The target is a head-tail adaptor protein from Hyphomicrobiales, and the starting design is a 72-residue helical minibinder. Every structure and outcome here is a model's prediction, untested by experiment.

Target sequence: MSGIGALRHRLTHQTPLEVPDGAGGVARSFISVDMLWGAVEEVSTAYGLGEDRPRAARVLRVTVRAPNTIAAGDRLIHAGRVLAVESIIDADGRGRFHRIRCSEEQA

Starting design: QNLSPVELEERLIEIFRDTLIKIREARRKRDEKAIEAAFRFFKGVADGHPAFLARIYEIARLTFESTMKALQ

Backbone model:
């Protein structure tokens, strides 16, 4: 039985802003918007040919309550780790929870 | 007098965060007039700066709309 009790991880929601850089271009930075509680589960970690790839991505699934303002391109910070938001769907078919696919780039 | 683009952005982000705080506090008190006033103030400021404020305006609008819906 899934439910509210599974939403025990503290997440910081960040959204990107593009700011003029004074040289005719833009700089991208993230600002913190809100804190919310969610469930976080790892879906997979895959390495390509061998284990010598310098950048592997963990895929995570995050569940949070709706409504919220999280959108693709945003970030969720979990225990100091940066989770890039890739997609969002209605988790329960009733609009009470969102399931968020995230990736974390590993060093 | 005139703010640099960076200084203007920082001030607008500060106003945005203050707006969210005001909405959250007013929601706890179920004070719909305070919620509407906070968003209307931010909307008036943001309407003059659409290019780099689009995302924070959207966040403020969605926060306002969901808050009012929750209080109906």
């Amino acid at each position: 039985m899934s439910g509210i009790g599974a939403l025990r991880h503290r997440l910081t929601h960040q959204t990107p802003l593009e700011v003029p850089d004074g040289a005719g271009g833009v700089a991208r930075s993230f600002i913190s918007v809100d804190m919310l509680w969610g469930a976080v589960e790892e879906v997979s970690t895959a390495y390509g040919l061998g284990e010598d790839r310098p950048r592997a991505a963990r895929v995570l699934r995050v569940t949070v309550r709706a409504p919220n303002t999280i959108a693709a391109g945003d970030r969720l910070i979990h225990a100091g780790r940066v989770l890039a938001v890739e997609s969002i769907i209605d988790a329960d078919g009733r609009g009470r929870f969102h399931r968020i696919r995230c990736s974390e780039e590993q060093a | 007098q005139n703010l640099s683009p960076v200084e203007l952005e920082e001030r607008l982000i500060e106003i945005f965060r203050d707006t969210l705080i005001k909405i959250r506090e007013a929601r706890r008190k179920r004070d719909e007039k305070a919620i509407e006033a906070a968003f209307r103030f931010f909307k008036g400021v943001a309407d003059g700066h659409p290019a780099f404020l689009a995302r924070i305006y959207e966040i403020a609008r969605l926060t306002f709309e969901s808050t009012m819906k929750a209080l109906q």

The binder lays helices 1 and 3 against the target's strands and neighbouring loops. On helix 1, E9 meets target V19, I13 covers target L17 and I31, and F16 also rests on I31. Binder R24 forms a salt bridge with target D34 and a hydrogen bond to the backbone of target V33.

On helix 3, R55 pairs with target D74 and hydrogen-bonds to target T15 and the T69 backbone. Binder I56 touches target L17, I59 sits among target T15, V33 and T69, and S66 meets target P67.

## Trial 1: L62->I

The L62->I variant's predicted affinity for the target increases. On helix 3, leucine only grazes target T69, whereas isoleucine packs against it, perhaps because it branches closer to the backbone. Binder R55 loses its packing against target T15 but keeps the hydrogen bond. This variant becomes the baseline.

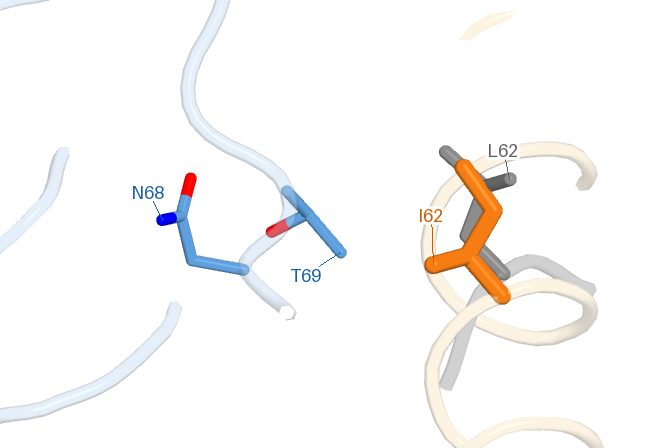
L62->I beside target N68 and T69, with the old side chain gray, the new one orange and target residues blue. Dashes in these pictures mark polar contacts in a single prediction; only those that persist from model to model count as bonds in the text.

## Trial 2: R24->Q/L53->F

The R24->Q/L53->F variant may well bind far less tightly than the baseline, by the model's estimate. It has no reliable placement on the target. Neutral glutamine cannot keep the salt bridge to target D34, while phenylalanine enlarges a helix 3 residue that has no steady target contact in the baseline. Either change could be responsible, and neither is kept.

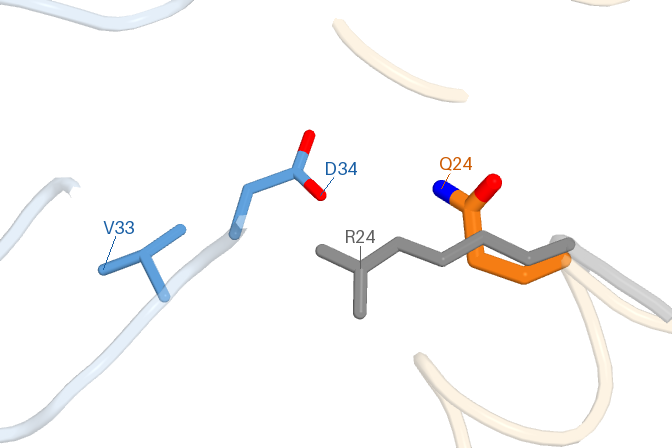
R24->Q laid onto the baseline pose, near target V33 and D34.

## Trial 3: R17->L

Per the model, R17->L probably impairs recognition of the target severely. R17, on helix 1, only brushes target I31, yet the leucine variant cannot be placed with confidence. That light contact does not explain so large a loss. R17 stays.

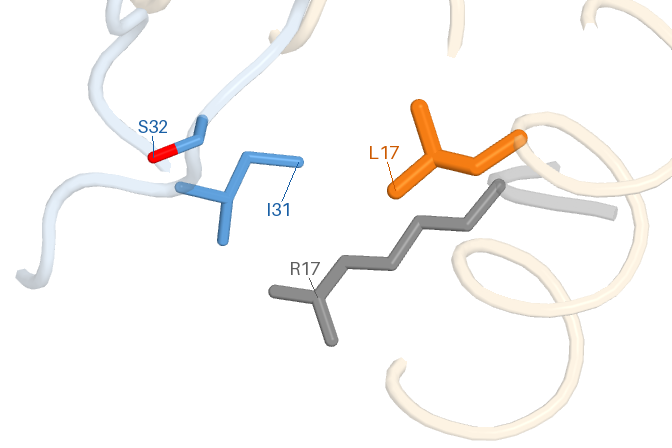
R17->L overlaid on the baseline pose, beside target I31 and S32.

## Trial 4: V6->F/I62->T

Due to V6->F/I62->T, the modelled interaction is undermined. Near the start of helix 1, V6 skims target P20, while phenylalanine lies against target D21. Threonine at binder position 62 still meets target T69 but offers less nonpolar surface. That may cost some packing, though the two effects cannot be separated. The baseline stands.

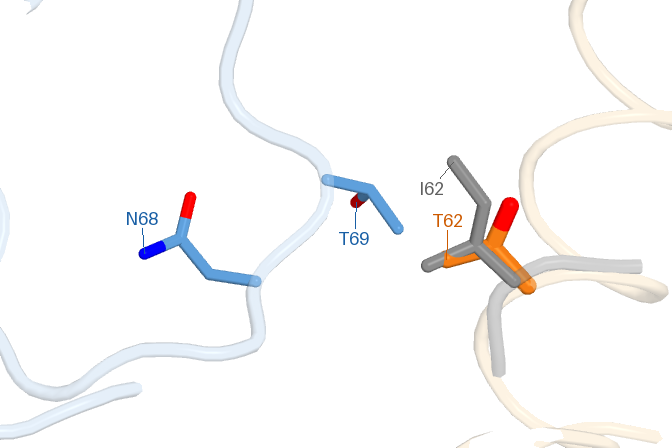
I62->T next to target N68 and T69.

## Trial 5: I59->V

The I59->V variant is predicted to bind much less tightly than the baseline. Valine is one carbon smaller than the isoleucine nestled among target T15, V33 and T69, and no dependable binding mode emerges. It may leave this patch underfilled, and I59 is retained.

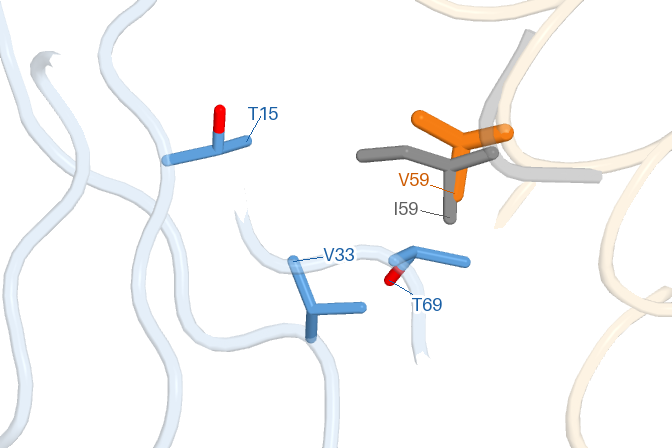
I59->V superimposed on the baseline pose, among target T15, V33 and T69.

## Trial 6: R24->N/I59->V

Per the model, R24->N/I59->V probably lowers affinity sharply. The binder's position becomes uncertain. Asparagine lacks the charge to pair with target D34, but I59->V alone already causes a large loss, so this says little about binder position 24. Both changes are dropped.

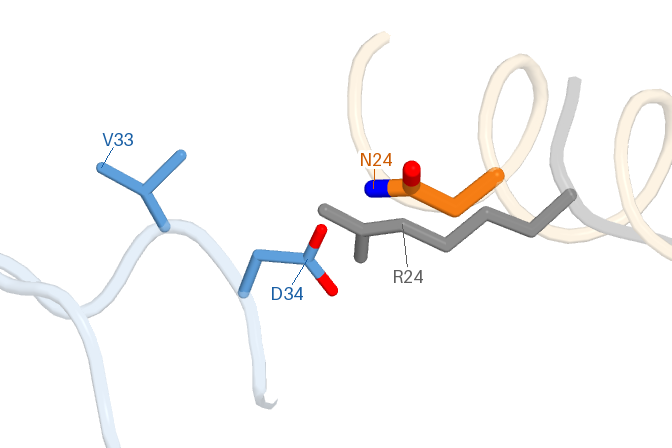
R24->N mapped onto the baseline pose, by target V33 and D34.

## Trial 7: R55->N

The R55->N variant's computed affinity decreases greatly. Arginine's long, charged side chain links target T15, D74 and the T69 backbone. Short, neutral asparagine is unlikely to span that network, and the model settles on no clear complex. R55 remains.

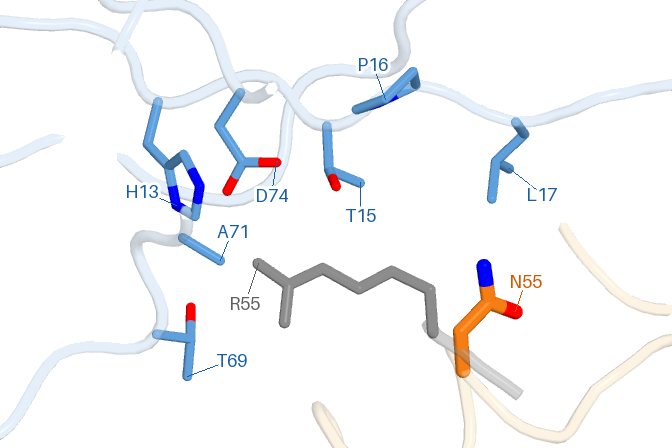
R55->N laid onto the baseline pose, with target residues including T15, T69 and D74.

## Trial 8: R24->H/I59->T

In the prediction, R24->H/I59->T may well bind far more weakly than the baseline. Its docking is unresolved. Histidine, usually uncharged, is a poor substitute for arginine opposite target D34, and threonine brings a smaller, polar side chain to the patch around target V33. Both could contribute, and the baseline is unchanged.

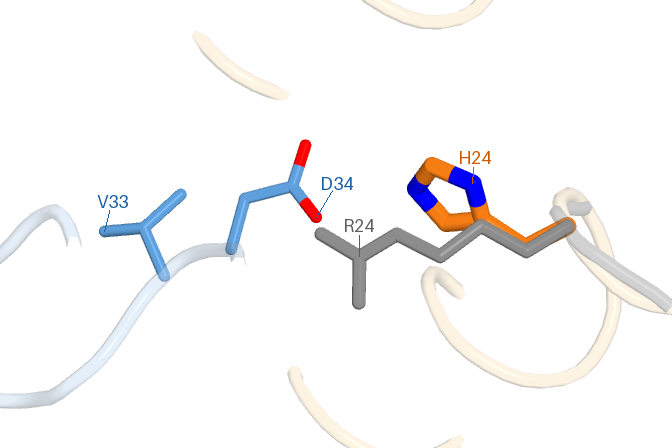
R24->H overlaid on the baseline pose, facing target V33 and D34.

## Trial 9: L20->Y

Per the model, L20->Y probably impairs recognition badly. L20, on helix 1, rests on target V33. Tyrosine's larger ring and hydroxyl may not fit there, although without a trustworthy pose any crowding is an inference. Leucine is kept.

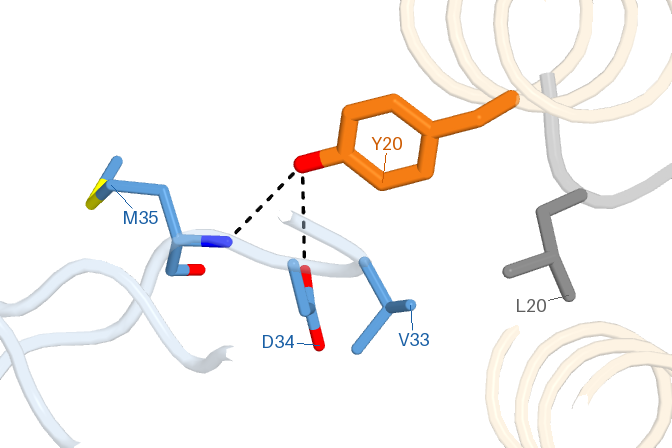
L20->Y near target V33, D34 and M35.

## Trial 10: I59->L

Due to I59->L, the predicted interaction is heavily undermined. Leucine matches isoleucine in size and hydrophobicity, yet gives no convincing bound arrangement. Together with the valine result, this suggests that the patch formed by target T15, V33 and T69 selects for branching as well as volume. The change is set aside.

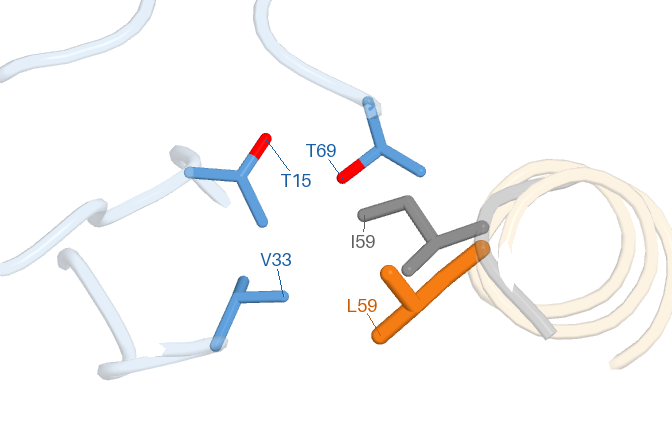
I59->L superimposed on the baseline pose, against target T15, V33 and T69.

## Trial 11: I13->Y/L53->T

The I13->Y/L53->T variant is expected to bind far less tightly than the baseline. It has no well-defined seat on the target. Tyrosine may be too bulky where binder I13 covers target L17 and I31. Binder L53 makes no lasting target contact, so threonine might instead disturb the binder's own fold. Neither change is isolated or carried forward.

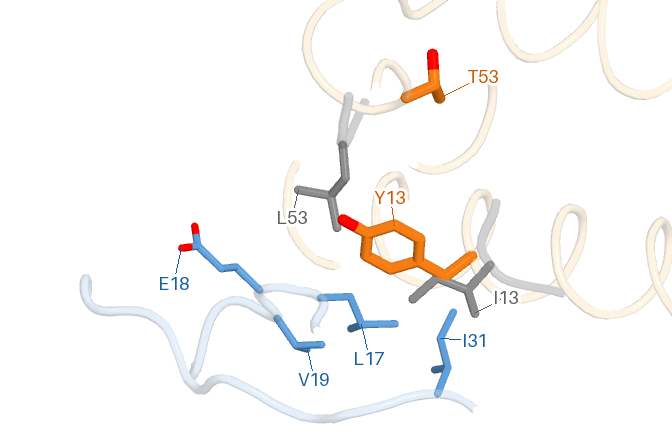
I13->Y/L53->T with target L17, E18, V19 and I31.

## Trial 12: R55->L

Per the model, R55->L probably lowers affinity steeply. A leucine side chain can form neither the hydrogen bonds to target T15 and T69 nor the salt bridge to target D74. Placement is again unreliable, suggesting that nonpolar bulk cannot stand in for those bonds. The baseline holds.

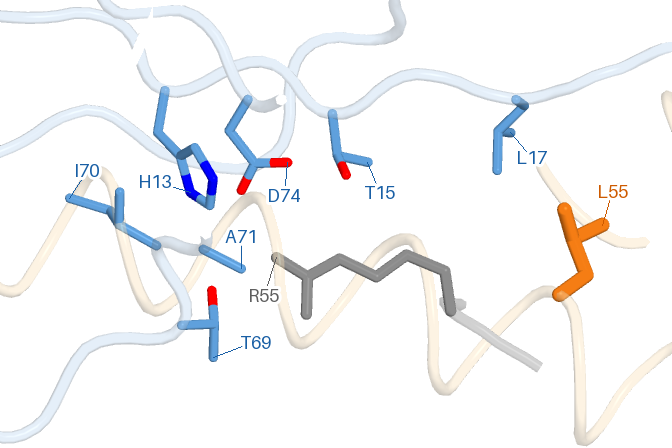
R55->L mapped onto the baseline pose, near target T15, T69 and D74.

## Trial 13: F16->Y/R55->E

The F16->Y/R55->E variant's predicted affinity falls a long way. The model cannot position it securely. Tyrosine adds a hydroxyl to the ring resting on target I31, and glutamate would put a negative charge near target D74. Losing arginine is a plausible cause given the other R55 variants, but F16->Y may contribute. Both are discarded.

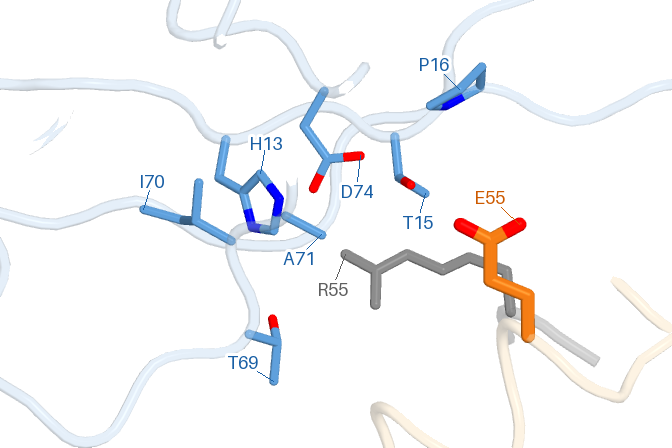
R55->E laid onto the baseline pose, opposite target T15, T69 and D74.

## Trial 14: E9->A

Taken alone, E9->A may well give much tighter modelled binding than the baseline. In the baseline, this helix 1 glutamate lies against target P20. Alanine keeps that contact, and binder F52, on helix 3, gains packing against target L17. Removing a charged side chain from this nonpolar stretch may let the helices settle more snugly. The baseline now carries E9->A/L62->I.

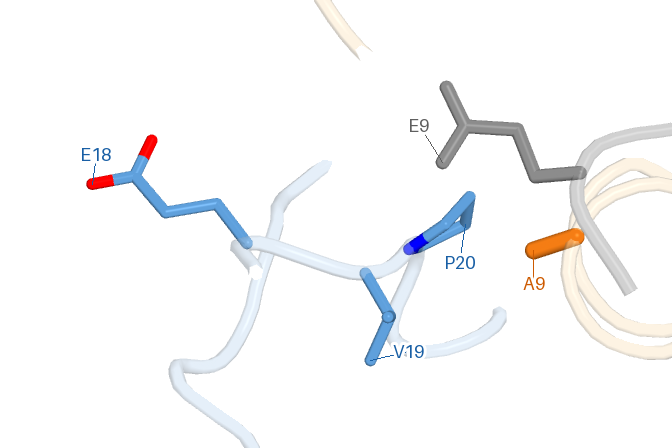
E9->A beside target E18, V19 and P20.

## Trial 15: R17->S/F52->I

Per the model, R17->S/F52->I probably impairs recognition greatly. In the new baseline, binder R17 hydrogen-bonds to the backbone of target S32, and binder F52 spreads over target L17, E18 and V19. Serine may lack the reach, and isoleucine the broad face, to do the same. The variant's pose is uncertain and the causes are inseparable, and neither change stays.

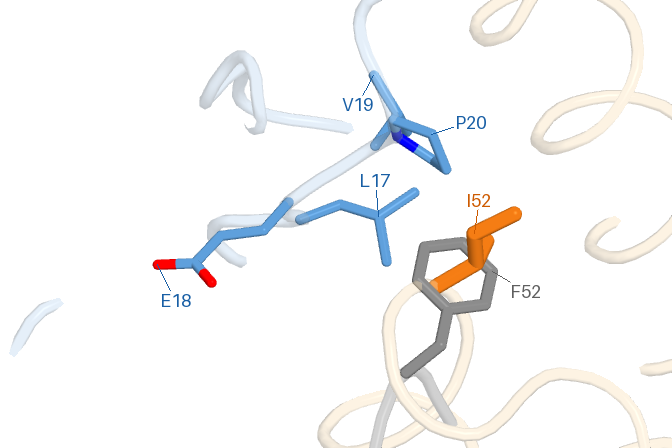
F52->I alongside target L17, E18, V19 and P20.

## Trial 16: E32->A/I56->L

Due to E32->A/I56->L, the computed interaction is reinforced. Binder I56 touches target L17, while leucine also reaches target I31. Binder position 32, on helix 2, has no stable target contact before or after. The wider nonpolar packing is a possible explanation, but an indirect effect of alanine cannot be excluded. Both changes enter the baseline.

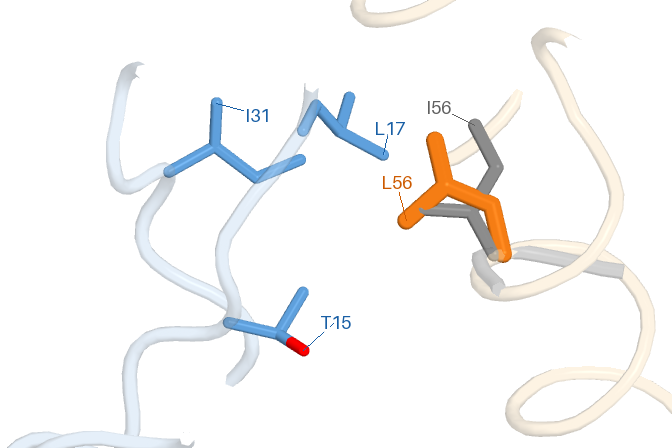
I56->L with target T15, L17 and I31.

## Trial 17: R24->L

The R24->L variant is predicted to bind less tightly than the baseline. The salt bridge to target D34 disappears, and leucine finds no consistent contact. Binder F16 picks up target V33, apparently too little to offset the lost charge pair. R24 is retained.

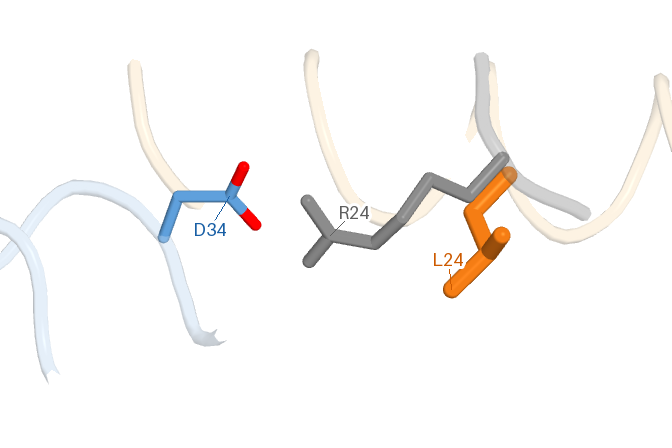
R24->L near target D34.

## The resulting design

The best design carries E9->A/E32->A/I56->L/L62->I. It ranks far above the start in predicted binding, and its interface is modelled with confidence.

Final sequence: QNLSPVELAERLIEIFRDTLIKIREARRKRDAKAIEAAFRFFKGVADGHPAFLARLYEIARITFESTMKALQ

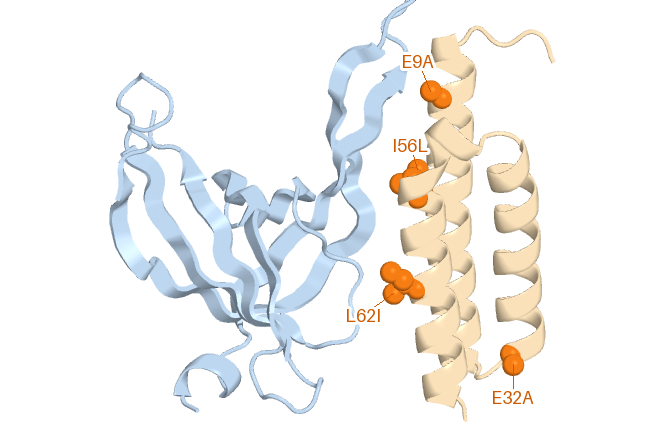
The whole final complex, with the target pale blue, the binder pale orange and side chains that differ from the start as orange spheres.

## What the target wants

The predictions favor closely fitted nonpolar side chains over target L17, V19, P20 and I31. That means a small alanine at binder position 9, with I13, F16, F52 and L56 nearby, although those neighbours are varied only in paired changes. Around target V33 and T69, the model prefers leucine to tyrosine at binder position 20 and favors isoleucine at 59 and 62. Position 59 appears especially sensitive to shape.

The predictions also favor arginines at the polar sites: binder R55 for target D74, T15 and the T69 backbone, binder R24 for target D34, and binder R17, which reaches the target S32 backbone in the final design. They argue against replacing these arginines, placing glutamate against target P20, and assuming that similar aliphatic side chains are interchangeable.